The target is a bacterial transporter, or possibly one domain of it: MNSQANNPLHGVTLEKMLVALVDYYGWIGLGNLIRINCFNKDPSIKSSLKFLRKTPWARMQVEQLYLDSVNKPNFVQPNQVSGS

The starting binder is a nanobody of 120 residues: EVQLVESGGGLVQAGGSLRLSCAASGFTISDRDKYWYRQAPGKEREWVAAINSYGLIYYADSVKGRFTISRDNSKNTVYLQMNSLKPEDTAVYYCNVRRTRRGGGDEEYWGQGTQVTVSS

This is the structural model for those sequences.
Amino acid sequence: MNSQANNPLHGVTLEKMLVALVDYYGWIGLGNLIRINCFNKDPSIKSSLKFLRKTPWARMQVEQLYLDSVNKPNFVQPNQVSGS
Amino acid sequence: EVQLVESGGGLVQAGGSLRLSCAASGFTISDRDKYWYRQAPGKEREWVAAINSYGLIYYADSVKGRFTISRDNSKNTVYLQMNSLKPEDTAVYYCNVRRTRRGGGDEEYWGQGTQVTVSS
Repeated sequence: MNSQANNPLHGVTLEKMLVALVDYYGWIGLGNLIRINCFNKDPSIKSSLKFLRKTPWARMQVEQLYLDSVNKPNFVQPNQVSGS
Repeated sequence: EVQLVESGGGLVQAGGSLRLSCAASGFTISDRDKYWYRQAPGKEREWVAAINSYGLIYYADSVKGRFTISRDNSKNTVYLQMNSLKPEDTAVYYCNVRRTRRGGGDEEYWGQGTQVTVSS
């Protein structure tokens, strides 16, 4: 069962994905690419995670943007197993 | 002294063009995120364009295809080329520069603004 090992999301928490996307695109860029209020009105990691954890359609857009971003120049993928 | 100074505003006919400049002194813009905002009379300040430290560029829907943000790190300056201007583009335009993307920054700077007036 090695199909999960090829998934770029494997071992990457939602928080780590969001931090990487915000670091790369900025909140303005992220809100431009994914049109949801938590990225545009007083955005923060905490408030965005709260919304995304209970909103599957929004979480899927974040995951898809992460997948689309991993091959872009200067994108820094997070440590998949880092706890710090 | 840390300063952002906008210039290039003025009065222009609809369909015309202006180029705004924002020159920074006392700090370096190359490793920072750069923004243009505008505020029309009686309205809240709104974001217009961004160029981040990686060179990624974004525009508000209302200006896409008409405005172009750019920078010249050697001159420590960010620009906004505004083409096909409309009366609704009339506003004070502000330059904003920030160090952090994840929120909360002790190094956010604003210019004092430059007036753009588009007559019909």

The site is mostly helical, running from target Val22 to Leu33, with the loop residues Arg35 and Asn74 alongside. The nanobody lays CDR2 against Tyr24, Tyr25, Gly29, Asn32 and Leu33, while CDR3 reaches Val22, Asp23, Gly26 and Trp27. Numbering is sequential along each chain, without an antibody scheme, and every substitution is in the binder. All structures and changes in binding described here are computed, and none has been measured. The starting design is the first lead.

What happens with p.Tyr54Arg and p.Leu56Ile in CDR2, where Tyr54 rests on target Tyr24 and Asn74, and Leu56 on Tyr24 and Tyr25? The variant is predicted to bind far worse and has no reliable pose. A flexible, charged chain may be a poor replacement for a ring here, though either substitution could be responsible.

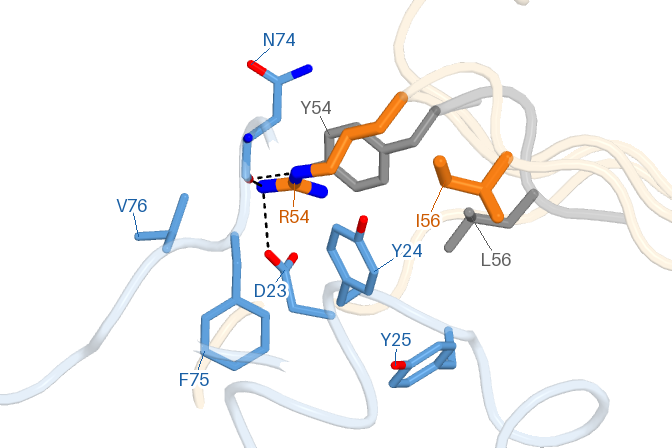
Substitutions p.Tyr54Arg and p.Leu56Ile near target Tyr24, Tyr25 and Asn74, with old side chains gray, new ones orange and target residues blue. The close-ups each come from a single predicted structure, whose polar contacts are dashed; the description keeps to bonds found in a majority of the models.

Binder Asn52 hydrogen-bonds to the backbone of target Tyr24. How does p.Asn52Thr fare alongside p.Tyr54Trp, which enlarges the ring on Tyr24 and Asn74? Predicted affinity falls steeply, and the binder's placement becomes uncertain. Threonine may be too short for the bond, or tryptophan too bulky.

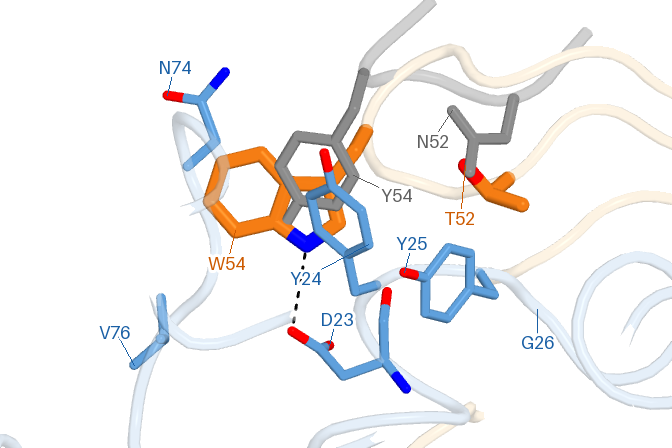
Substitutions p.Asn52Thr and p.Tyr54Trp beside target Tyr24, Tyr25 and Asn74.

In CDR2, Tyr58 covers target Gly29, Asn32 and Leu33. What follows from p.Tyr58Ile together with p.Tyr54Phe, which removes the hydroxyl from the ring against Tyr24? The modelled interface deteriorates badly, leaving no dependable pose. Glycine exposes a flat patch of helix, which a branched side chain may cover less well than a ring.

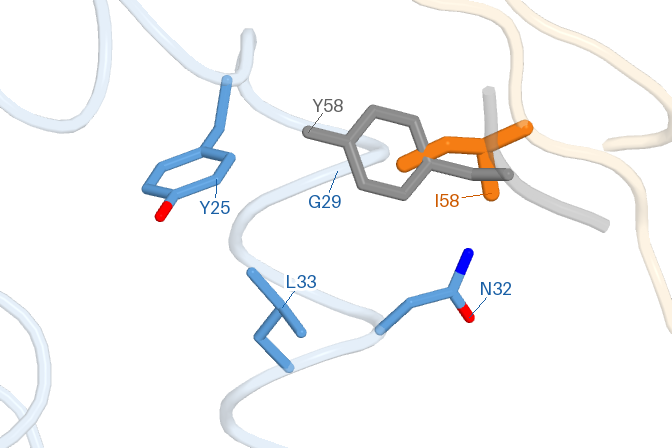
Substitution p.Tyr58Ile facing target Gly29, Asn32 and Leu33.

What about p.Tyr54Gln, at the contact with target Tyr24 and Asn74, plus p.Arg102Trp in CDR3, where arginine leans on Val22? This pair is predicted to diminish binding greatly. No convincing complex emerges, so the loss of one ring cannot be separated from the addition of another.

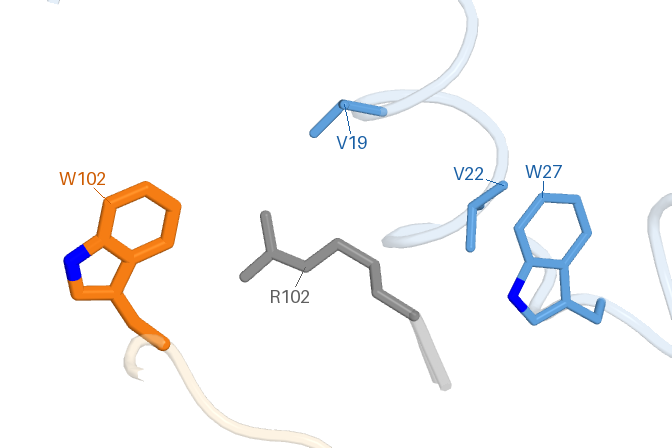
Substitution p.Arg102Trp near target Val19, Val22 and Trp27, overlaid on the lead's pose.

Binder Tyr35 in CDR1 touches target Ile28. Arg101 in CDR3 lies against Val22, Asp23 and Gly26, hydrogen-bonding to the Asp23 backbone and, through its own backbone, to Trp27. What do the conservative p.Tyr35Phe and p.Arg101Lys do? Predicted affinity drops sharply, and the pose is unresolved. Lysine keeps the charge but has a different shape and hydrogen-bonding pattern, which might matter, as might the missing hydroxyl at 35.

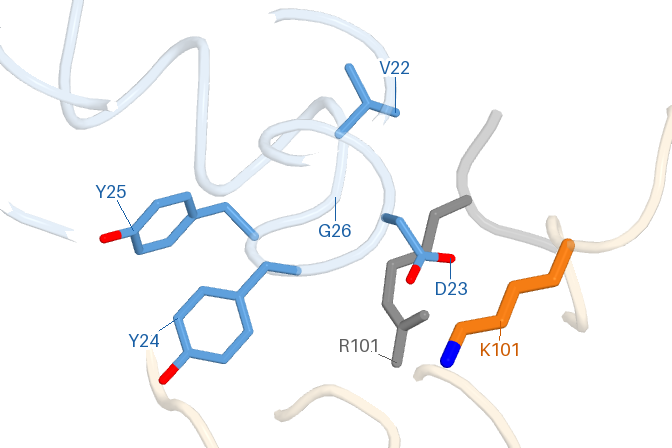
Substitution p.Arg101Lys near target Val22, Asp23 and Gly26, overlaid on the lead's pose.

Suppose p.Asn52Phe replaces the partner of the target's Tyr24 backbone, while p.Tyr58Leu replaces the ring over Gly29, Asn32 and Leu33. What results? The variant is predicted to bind much worse, without a trustworthy pose. Phenylalanine's side chain cannot hydrogen-bond and leucine has no flat face, so both are plausible causes.

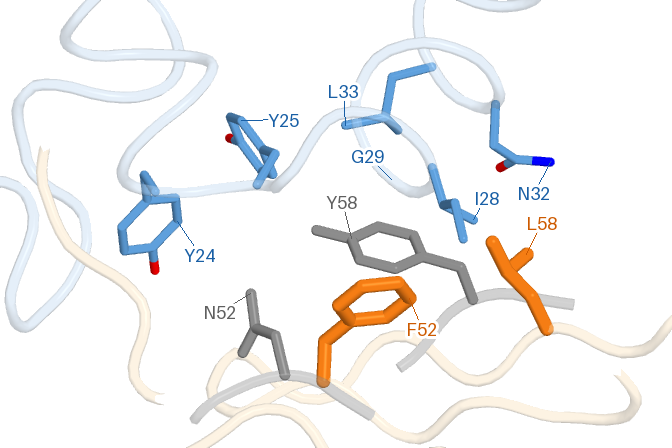
Substitutions p.Asn52Phe and p.Tyr58Leu along target Tyr24, Tyr25, Gly29, Asn32 and Leu33.

How does the binder respond to p.Asn52Glu with p.Tyr54Trp, again changing the backbone bond to target Tyr24 and the ring beside it? The modelled interface deteriorates severely, and no placement is convincing. Glutamate would bring a negative charge near backbone carbonyls, but the tryptophan shared with an earlier variant is also suspect.

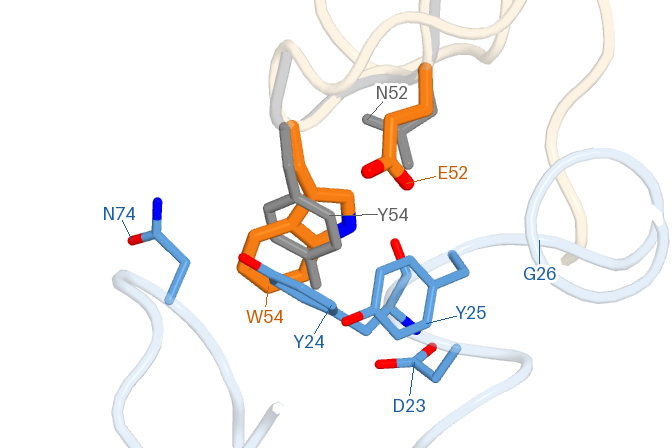
Substitutions p.Asn52Glu and p.Tyr54Trp near target Tyr24, Tyr25 and Asn74, overlaid on the lead's pose.

What if p.Tyr58Lys puts a charge over target Gly29 and Leu33, while p.Arg101Tyr removes one beside Val22 and Asp23? Predicted affinity falls a long way, with the pose left in doubt. Burying lysine against a largely nonpolar patch is probably costly, although the change at 101 may contribute.

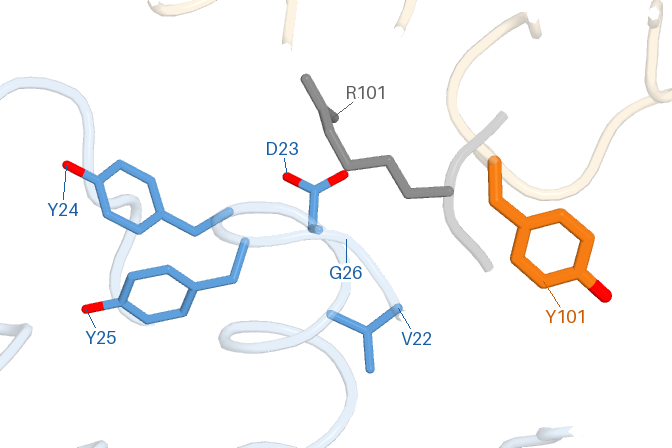
Substitution p.Arg101Tyr near target Val22, Asp23 and Gly26, overlaid on the lead's pose.

What comes of p.Tyr54Phe and p.Tyr58Phe, which take the hydroxyls from the rings on target Tyr24 and Asn74 and on Gly29, Asn32 and Leu33? The pair is predicted to boost binding greatly, and this variant becomes the current lead. Phe54 keeps its contacts, and Phe58 adds Tyr25. The earlier variant with Phe54 and Ile58 differs only at 58, so phenylalanine clearly suits that position better than isoleucine. Shedding hydroxyls may make the rings easier to bury, though the gain cannot be divided between them.

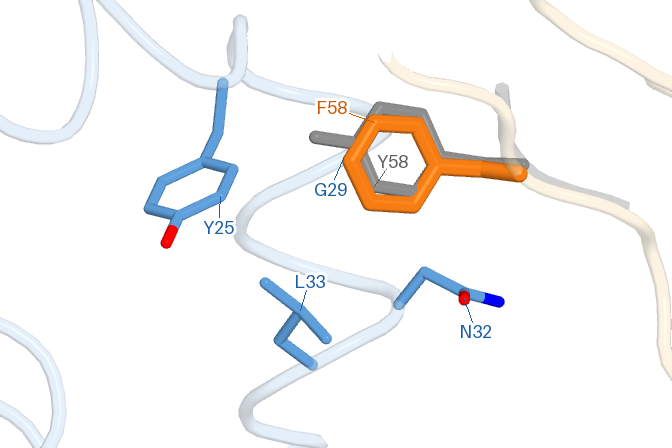
Substitution p.Tyr58Phe against target Tyr25, Gly29, Asn32 and Leu33.

In the current lead, Phe54 sits on target Tyr24 and Asn74, and the backbone of Tyr59 hydrogen-bonds to Asn32. What is the effect of p.Phe54Met with p.Tyr59Asn? The variant is predicted to bind far worse. Asn59 preserves the backbone bond, whereas Met54 only grazes Asp23, Tyr24 and Asn74. Weaker packing at 54 is the likelier explanation.

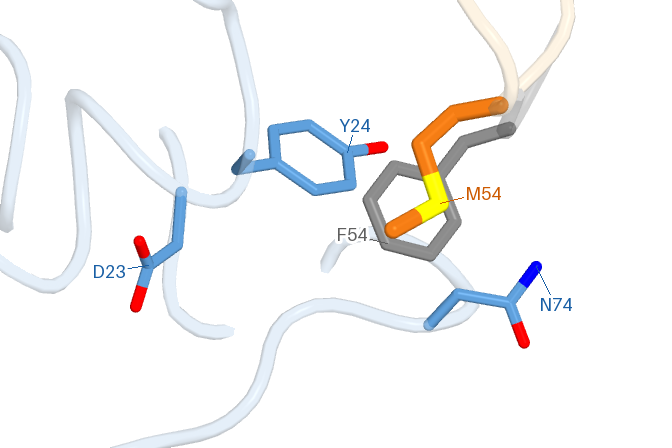
Substitution p.Phe54Met near target Asp23, Tyr24 and Asn74.

What happens when p.Phe54Ser and p.Phe58His make both rings' positions polar, one facing target Tyr24 and Asn74, the other Tyr25, Gly29, Asn32 and Leu33? Predicted affinity plunges, and no reliable pose remains. Serine offers little surface, and histidine, though aromatic, is harder to strip of water than phenylalanine.

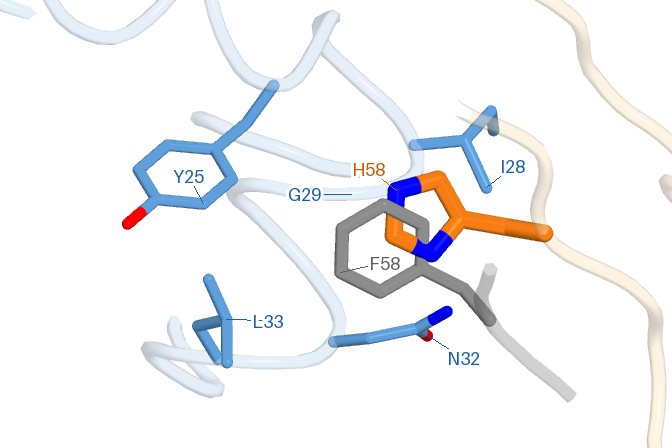
Substitution p.Phe58His facing target Tyr25, Gly29, Asn32 and Leu33.

Arg101 in the current lead only brushes target Val22, Asp23 and Trp27. How does p.Arg101Pro do with p.Phe58Leu, at the contact spanning Tyr25 to Leu33? The modelled interface deteriorates drastically and the placement is uncertain. Leucine again removes the flat ring, while proline restricts the loop and has no backbone hydrogen to donate.

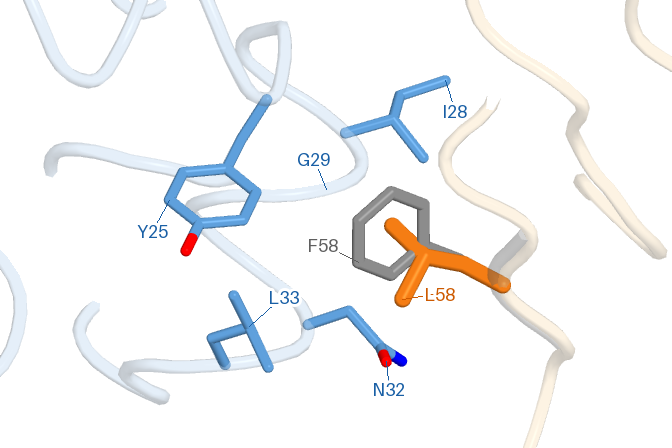
Substitution p.Phe58Leu near target Tyr25, Gly29, Asn32 and Leu33, overlaid on the lead's pose.

And p.Leu56Ile, at the contact with target Tyr24 and Tyr25, combined with p.Arg101Tyr, at the light contact with Val22, Asp23 and Trp27? This variant is predicted to bind worse. Ile56 still meets both tyrosines, and Tyr101 skims Val22 and Trp27. The contacts change too little to explain the decline.

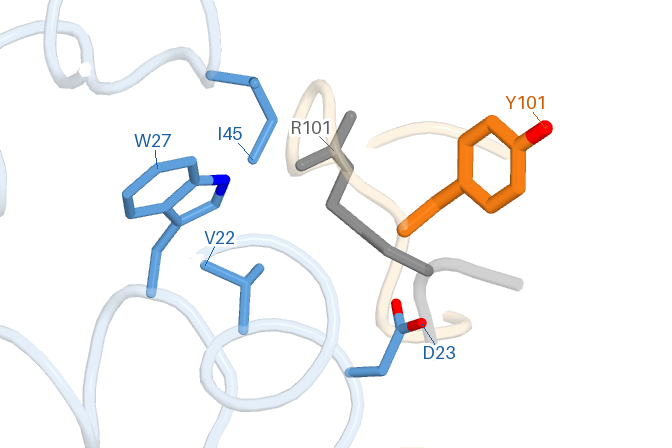
Substitution p.Arg101Tyr near target Val22, Asp23 and Trp27.

Binder Arg98 in CDR3 makes glancing contact with target Ile28. What follows from p.Arg98Tyr plus p.Phe54Tyr, which returns a hydroxyl to the ring on Tyr24 and Asn74? Predicted affinity falls. Tyr54 keeps the same partners, but Tyr98 finds no lasting contact. The restored hydroxyl or the lost arginine could account for it.

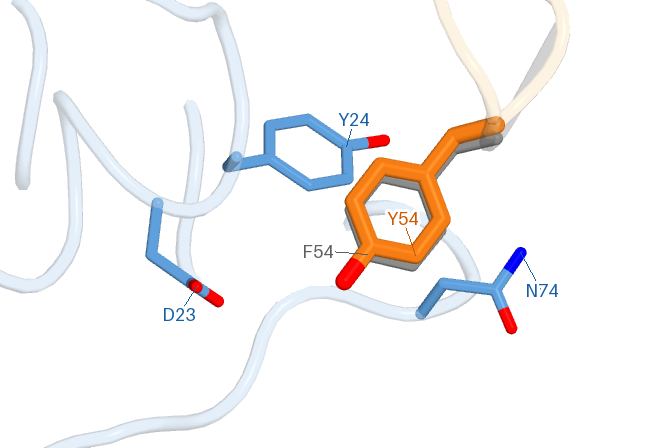
Substitution p.Phe54Tyr beside target Asp23, Tyr24 and Asn74.

What do p.Asn52Trp and p.Tyr59Asn do, given that Asn52 bonds to the target's Tyr24 backbone and the Tyr59 backbone to Asn32? They are predicted to diminish binding severely. Trp52 lies against Tyr25 and bonds to its backbone instead, while Asn59 retains the Asn32 bond. The large indole may disturb the fit of CDR2. However, both variants carrying Asn59 fare poorly, so Tyr59 may matter beyond its backbone.

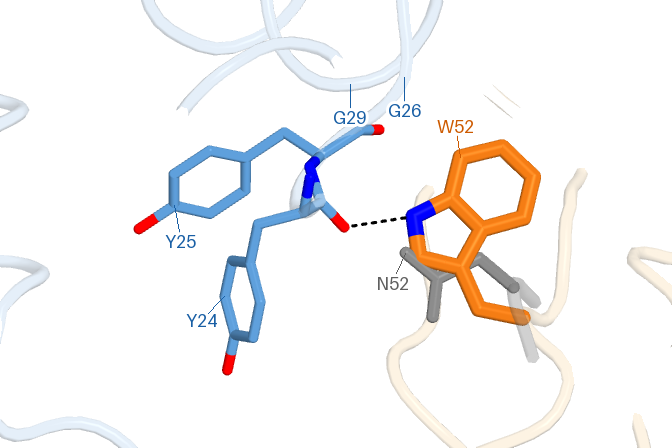
Substitution p.Asn52Trp near target Tyr24, Tyr25, Gly26 and Gly29.

What happens when p.Tyr35Asn shrinks the residue on target Ile28 and p.Arg101His shortens the one brushing Val22, Asp23 and Trp27? The modelled interface improves, and the variant takes over as the current lead. Asn35 hardly reaches Ile28, while the His101 backbone hydrogen-bonds to Trp27. Elsewhere, binder Trp47 gains contact with Asn32, Arg98 settles on Ile28, and Thr100 meets Gly26. The smaller side chains may let their neighbours sit closer, but neither can be credited alone.

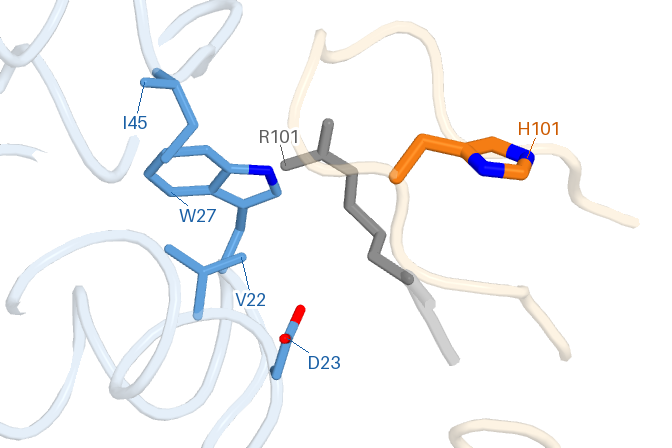
Substitution p.Arg101His near target Val22, Asp23, Trp27 and Ile45.

Gly104 in CDR3 lies just within reach of target Trp27, Pro43 and Ser44. How does p.Gly104Tyr fare with p.Phe54Met, at the contact with Tyr24 and Asn74? The variant is predicted to bind much worse. Met54 holds only Tyr24, and Tyr104 has no steady partner. Binder Asn52 gains a bond to the Tyr25 backbone, but Arg98 leaves Ile28 and Thr100 leaves Gly26 and Trp27. Replacing glycine may reshape CDR3, adding to the thinner packing at 54.

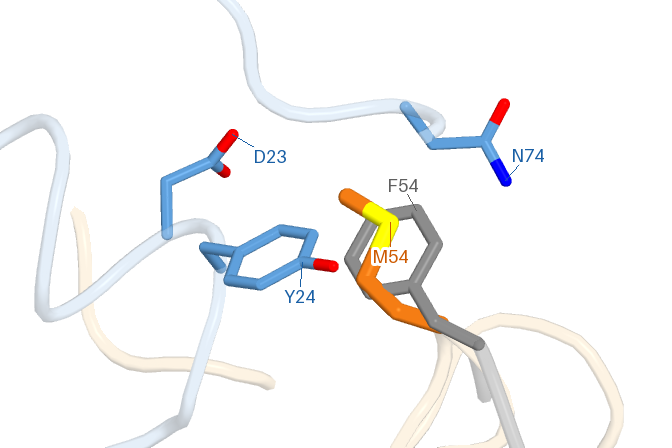
Substitution p.Phe54Met beside target Asp23, Tyr24 and Asn74.

Now that Arg98 rests firmly on target Ile28, with Phe54 still on Tyr24 and Asn74, what do p.Phe54Tyr and p.Arg98Tyr do? Predicted affinity falls sharply, more than it did with this pair before. Tyr54 keeps its partners, but Tyr98 scarcely meets Ile28. Binder Trp47 loses Asn32, and both Thr100 and His101 lose their hold on Trp27. This suggests that Arg98 helps support the closer fit, although it is never changed alone.

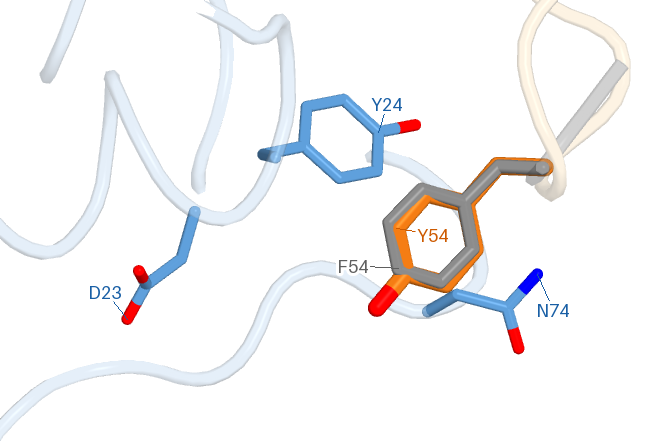
Substitution p.Phe54Tyr near target Asp23, Tyr24 and Asn74.

The best design overall carries p.Tyr35Asn, p.Tyr54Phe, p.Tyr58Phe and p.Arg101His. It has a confidently modelled interface and is predicted to bind far better than the starting nanobody: EVQLVESGGGLVQAGGSLRLSCAASGFTISDRDKNWYRQAPGKEREWVAAINSFGLIFYADSVKGRFTISRDNSKNTVYLQMNSLKPEDTAVYYCNVRRTHRGGGDEEYWGQGTQVTVSS

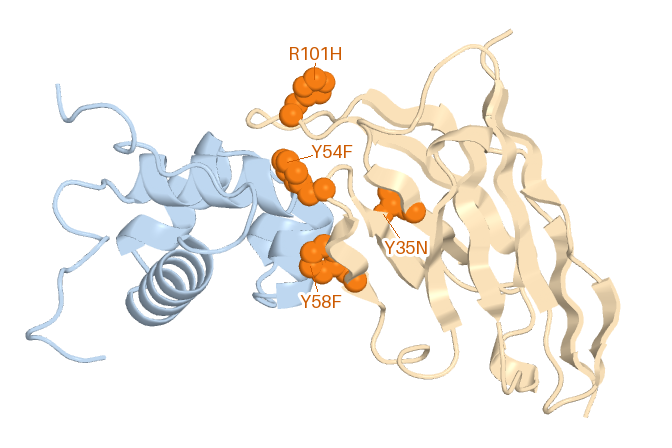
The whole final complex, with the target pale blue, the binder pale orange and the side chains that differ from the start as orange spheres.

Against this target, the predictions favor flat, nonpolar rings in CDR2: Phe54 on target Tyr24 and Asn74, and Phe58 across Tyr25, Gly29, Asn32 and Leu33. Between them, binder Leu56 meets both target tyrosines. The compact, polar Asn52 bonds to the Tyr24 backbone, and the Tyr59 backbone to Asn32. From the framework, Trp47 covers target Ile28 and Asn32, and Asp61 forms a salt bridge with Arg35.

In CDR3, they favor Arg98 on target Ile28, Thr100 against Gly26 and Trp27, and His101 with its backbone bonded to Trp27, accompanied by the small Asn35 in CDR1. Binder Arg102 rests on Val19, forms a salt bridge with Asp23 and bonds backbone to backbone with Ile45.

The predictions disfavor aliphatic, charged or strongly polar side chains at binder positions 54 and 58, replacement of Asn52 or Tyr59, and added aromatic bulk at 98, 102 or 104. Because every variant changes two positions, these cautions are firmest where the pattern repeats, above all at 54 and 58.